Editing a minibinder against a STAS domain-containing protein

The target is a STAS domain-containing protein from Spirulinales: MEIKGDKYRVHYDPQTSTIDFQGSLRRMGIADYAPIEKLLENVVEQNPPLITLNLYDLKLLNSAGIRMLSKFVIRIRNQKNIRMIINGTKDSTWQDSSLKNLQRLMPPSHLELRLH

The starting binder is: NEEEEEDKILNALNSQVLKLLIDIFEALKKILGDEHEPFLLKILPKIMDIVFGEIDEEFYKEVDEMKKSKKGGKKKKKKN

The two are predicted to dock like this:
Amino acid sequence: MEIKGDKYRVHYDPQTSTIDFQGSLRRMGIADYAPIEKLLENVVEQNPPLITLNLYDLKLLNSAGIRMLSKFVIRIRNQKNIRMIINGTKDSTWQDSSLKNLQRLMPPSHLELRLH
Amino acid sequence: NEEEEEDKILNALNSQVLKLLIDIFEALKKILGDEHEPFLLKILPKIMDIVFGEIDEEFYKEVDEMKKSKKGGKKKKKKN
């Protein structure tokens, strides 16, 4: 499954249960996120035991995007049987701060944050 | 450039707003106890929709208005 915009790409690999975000989601409204949110919900509905979220190449995410990620983490928590790995980068100040706070939304044993 | 500065400001705002919302969620969970956690998890994404849903639009509306004012009165802003 893949969503592609002018400056960004979102891809899901069902073999590895990995969702990969690349590029910049700048000045995107809530409606622009709807296809991405549908992809994310389809992944959770497949009920995999593990979801890996790869943000290493995600350079920019706006407020509607932070909302999207926050709701995704809460959605996974509510499923209760899905563990999560988030790969990010310390080189991005928004990722370092925001991902550490998103981690607080999950039980400690259910989310592993990996910052390179 | 101006675009990178705008991104930096918005990123800082979003990071602090997210921290604040989660701080409040954790404080309410501590006060109310675990039996009320399902209710808090139900309302938190709705609160996030409200808070974050408008920030980008209102922020960039303010930025765009400042750019319009700067163009119309750029001598005043830069010298004063």

Every structure and binding outcome here comes from computation rather than experiment.

The first design makes the edit E37R in the binder's second helix, where E37 forms a salt bridge with the target's R77. What is the consequence for binding? Predicted binding is unaltered. R37 puts a positive charge near R77 at no clear cost, which suggests that the original bridge contributes little. The starting binder remains the parent sequence.

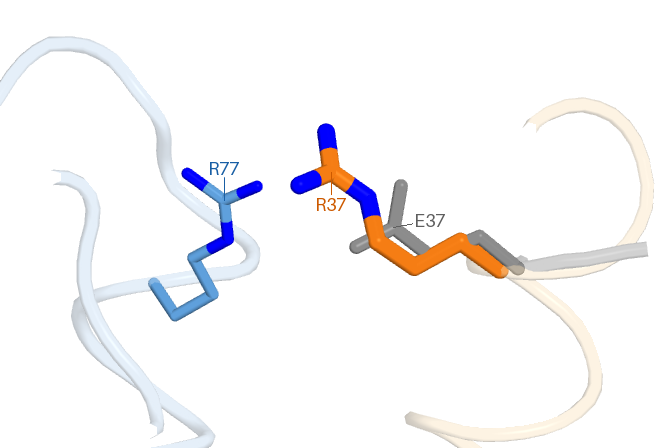
E37R beside the target's R77, with the old side chain in gray, the new one in orange and target residues in blue. Each close-up shows one of several predicted models, with close polar atoms joined by dashes; the text counts only contacts that most of the models share.

Also in the second helix, F52 rests against the target's S63, I66 and R67. What does F52N do to affinity? It lowers the predicted affinity. N52 hydrogen-bonds to S63 and still meets R67, but loses I66, and the binder's D56 loses a hydrogen bond to S63. A small polar side chain probably cannot replace the ring's nonpolar surface. F52 stays.

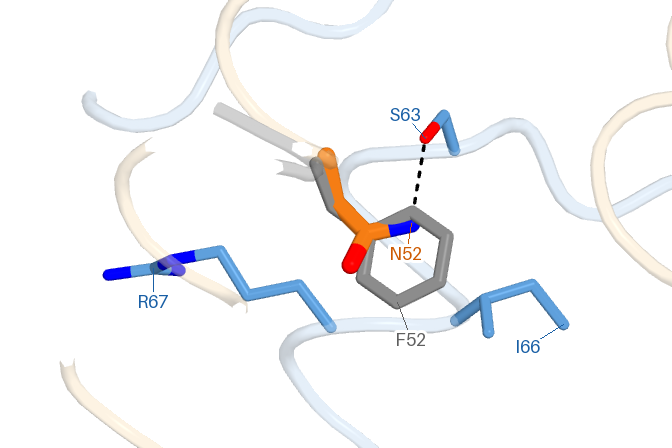
F52N with the target's S63, I66 and R67.

In the binder's first helix, S15 hydrogen-bonds to the target's S98. Is binding preserved in the S15R variant? Yes, it is essentially preserved in the prediction. The arginine gives up that bond and lies along the target's T93, W94 and S97, perhaps an even trade. The parent sequence is unchanged.

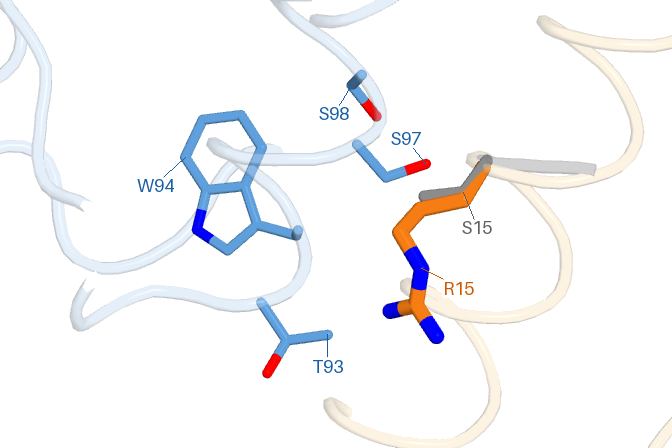
S15R with the target's T93, W94, S97 and S98.

D56, in the second helix, nestles against the target's N62 and S63, hydrogen-bonding to both and to the backbone of S63 and A64. How does binding respond to D56Q? Predicted binding is enhanced. Q56 keeps the bonds to N62 and the backbone, drops the other bond to S63, and reaches the backbone of the target's M28. An amide can donate as well as accept hydrogen bonds, which may suit this spot better than a carboxylate. This design becomes the parent sequence.

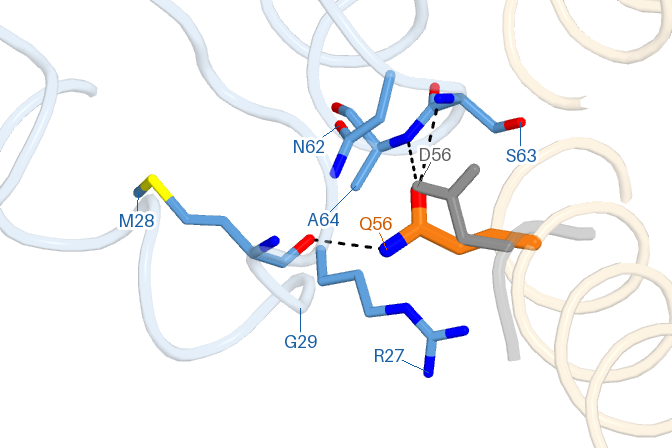
D56Q among the target's R27, M28, G29, N62, S63 and A64.

The second helix's M48 lies against the target's S70. What does M48F do to affinity? It leaves the computed affinity about where it was. The ring adds contact with the target's I74 and L105, so there seems to be room for it, but the extra contact brings no clear gain. M48 is retained.

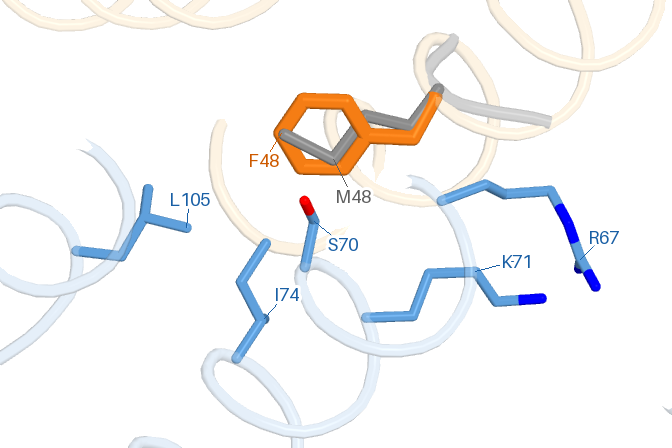
M48F with the target's R67, S70, K71, I74 and L105.

Q16, in the first helix, has no lasting contact with the target. Does binding hold up in the Q16I variant? Yes, the prediction is much the same. Isoleucine makes no consistent contact either, so this position probably lies outside the interface. The edit is not kept.

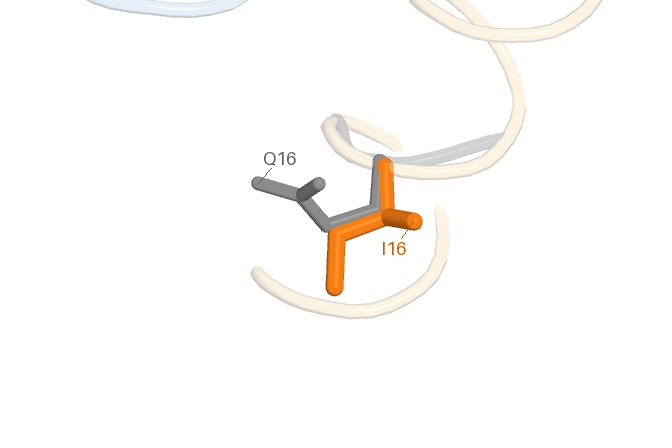
Q16I, with no target residue close enough to be drawn.

On the same helix, N11 leans on the target's W94. What follows for binding from N11L? Modelled binding is unaltered. Leucine meets the same tryptophan, and making this contact more hydrophobic appears to add little. N11 stays.

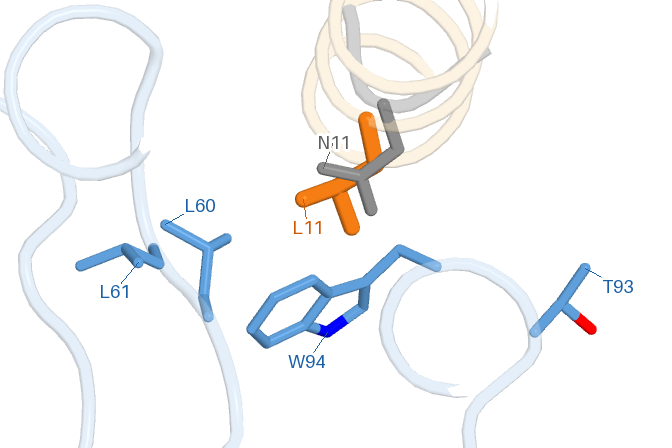
N11L with the target's L60, L61, T93 and W94.

Its neighbour L10 only grazes the target's S63. What does L10E do to affinity? It raises the predicted affinity. E10 sits against the target's N62 and hydrogen-bonds to S63, including its backbone. Elsewhere, the binder's E6 gains a salt bridge with the target's R26 and the binder's Y60 a hydrogen bond to N62, while D49, F52 and Q56 on the binder shed some packing. A carboxylate likely suits the exposed donors at the start of this target helix, which leucine cannot satisfy. The parent sequence now carries both D56Q and L10E.

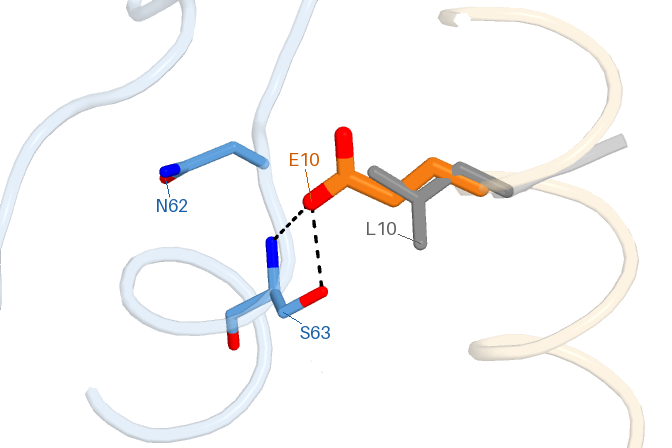
L10E with the target's N62 and S63.

D7, in the first helix, forms a salt bridge with the target's R26 and lies against both R26 and L60. Is binding preserved in the D7A variant? No, predicted binding is reduced. Alanine still touches R26 but loses the bridge and L60, and the binder's E3 lets go of R26 too. The binder's E10 picks up a bridge to R26, apparently without making up the loss. D7 probably helps hold this arginine in place, and it stays.

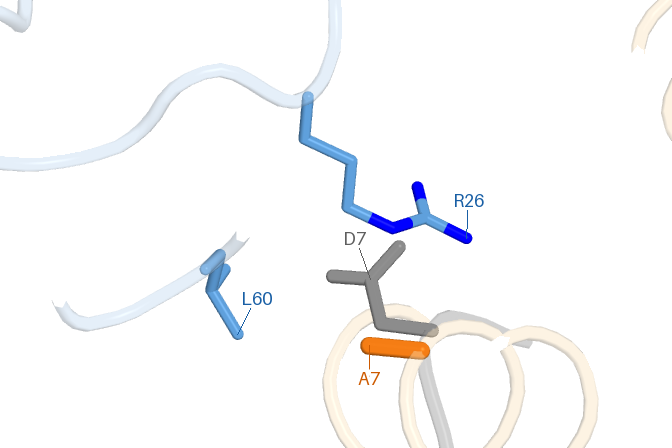
D7A with the target's R26 and L60.

Back in the first helix, N11 still rests on the target's W94. What is the consequence of N11Q for binding? No clear change is predicted. Glutamine keeps W94, adds the target's L60 and hydrogen-bonds to the backbone of L61. Asparagine, leucine and glutamine all reach W94 with similar results, so the position seems tolerant. The parent sequence stands.

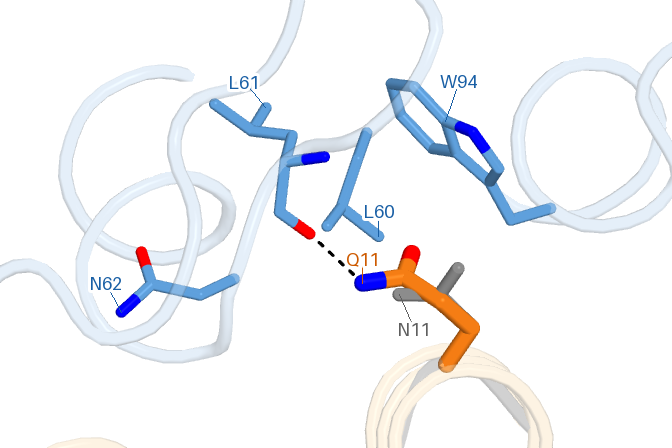
N11Q with the target's L60, L61, N62 and W94.

In the parent sequence, Q56 hydrogen-bonds to the target's N62 and the backbone of M28 and A64, and touches S63. What does Q56N do to affinity? It leaves the expected affinity essentially unchanged. The shorter amide still bonds to the M28 backbone, and now bonds to S63 and rests against A64. Both amides reach M28 where aspartate did not, so the amide group may matter more than length. Q56 is retained.

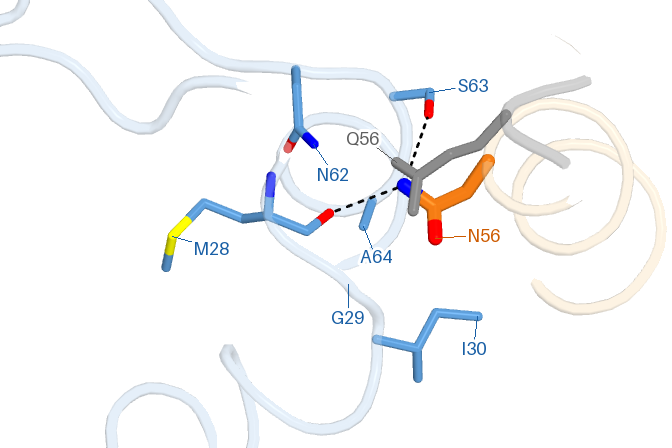
Q56N among the target's M28, G29, I30, N62, S63 and A64.

The binder's S15 still makes its hydrogen bond to the target's S98. Does binding survive the edit S15A? Yes, it is predicted to be largely intact. Alanine merely brushes the target's S97 and S98. Since arginine also gave up the bond without a clear penalty, that bond looks dispensable. The edit is not carried forward.

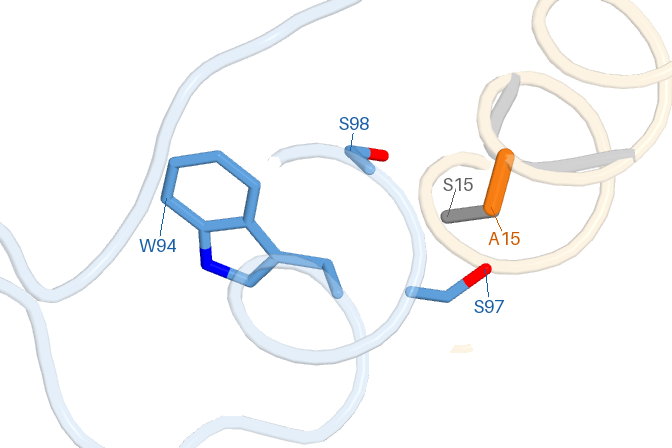
S15A with the target's W94, S97 and S98.

Further along the first helix, I22 fits against the target's N101, R104 and L105. How does binding respond to I22Q? Computed binding is reduced. Glutamine still meets R104 and L105 and hydrogen-bonds to the backbone of N101, but the binder's L18 loses contact with the target's S98 and N101. The branched, nonpolar isoleucine probably seats this stretch of helix better than a flexible polar side chain. I22 stays.

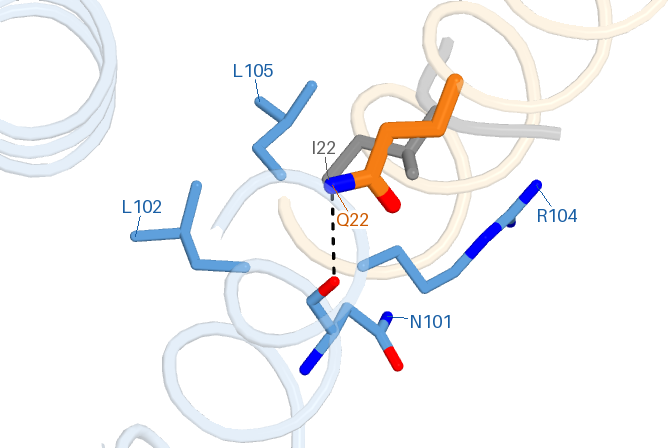
I22Q with the target's N101, L102, R104 and L105.

G53, in the second helix, makes only glancing contact with the target's I30. What does G53Q do to affinity? It leaves the predicted affinity about level. The new side chain settles against I30, but this contact seems to be worth little. The parent sequence keeps its glycine.

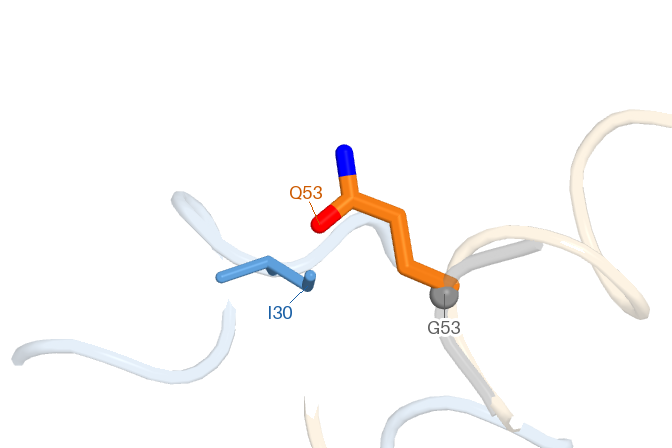
G53Q beside the target's I30.

Near the start of the first helix, E3 lies against the target's R26 and forms a salt bridge with it. Is binding preserved in the E3N variant? Yes, it is essentially preserved in the model. Asparagine stays against R26 and hydrogen-bonds to it. The charge may be expendable because the binder's E6 and D7 also pair with this arginine. E3 is retained.

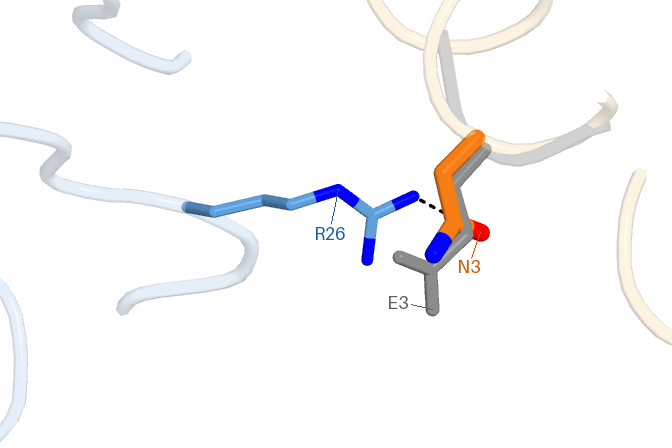
E3N beside the target's R26.

L41, in the second helix, rests alongside the target's R77. What follows for binding from L41Y? Predicted binding is unaltered. Tyrosine keeps the R77 contact and adds a hydrogen bond to the backbone of the target's L105. The contacts do not explain why this brings no gain. L41 stays.

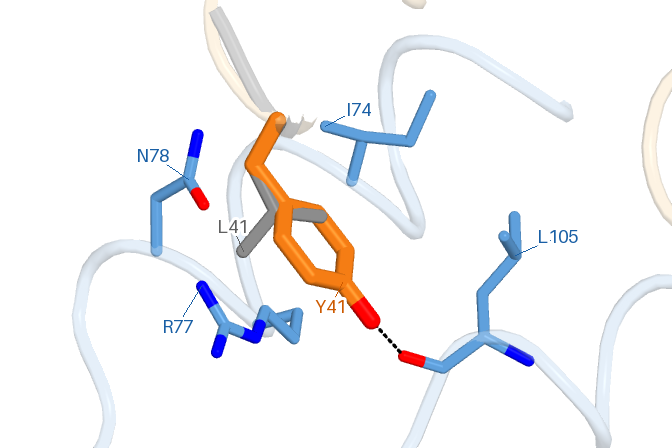
L41Y with the target's I74, R77, N78 and L105.

The binder's E10 sits against the target's N62 and hydrogen-bonds to S63, backbone included. What does E10S do to affinity? It lowers the predicted affinity. Serine makes no lasting contact with the target. The bridge from the binder's E6 to R26 and the bond from its Y60 to N62, both of which arrived with E10, disappear. Polarity alone seems insufficient: glutamate likely works by combining the reach that serine lacks with the acceptor group that leucine lacks. E10 stays.

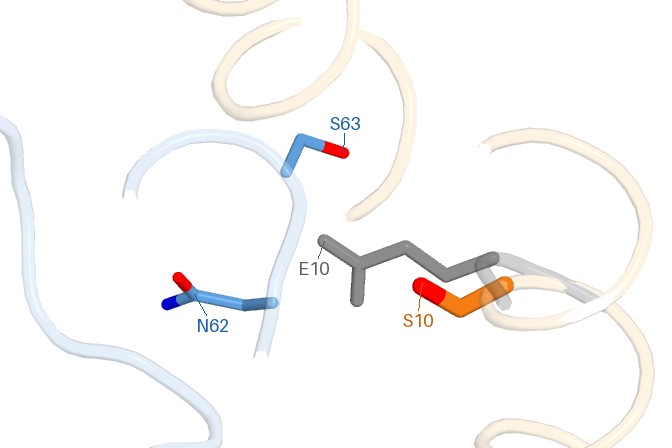
E10S with the target's N62 and S63.

The best design overall is the starting binder with L10E and D56Q. It is predicted to bind far better than the start, with a confidently modelled interface.

Its sequence is: NEEEEEDKIENALNSQVLKLLIDIFEALKKILGDEHEPFLLKILPKIMDIVFGEIQEEFYKEVDEMKKSKKGGKKKKKKN

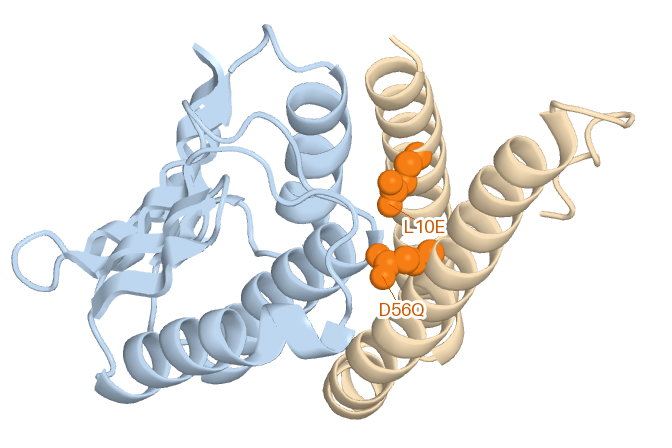
The whole final complex, with the target in pale blue, the binder in pale orange and the side chains changed by L10E and D56Q as orange spheres.

For this target, the predictions favor hydrogen-bonding partners around its N62, S63 and A64, where a loop runs into a helix. That means glutamate at binder position 10 and an amide at 56, either glutamine or asparagine, able to reach the target's M28 backbone. They also favor keeping the acidic D7 against the target's R26.

Nonpolar packing is the other preference: the binder's aromatic F52 against the target's I66 and R67, and its branched I22 against N101, R104 and L105. The binder's L18 and the salt bridges from its D23, E26, D49 and D64 also belong to the modelled interface, but were never edited, so their importance is untested.

The predictions argue against asparagine at binder position 52 and glutamine at 22, even though each makes new hydrogen bonds, and against alanine at 7 or leucine or serine at 10. Binder positions 3, 11, 15, 16, 37, 41, 48 and 53 tolerate the edits tried, and added contacts among them bring no clear predicted gain.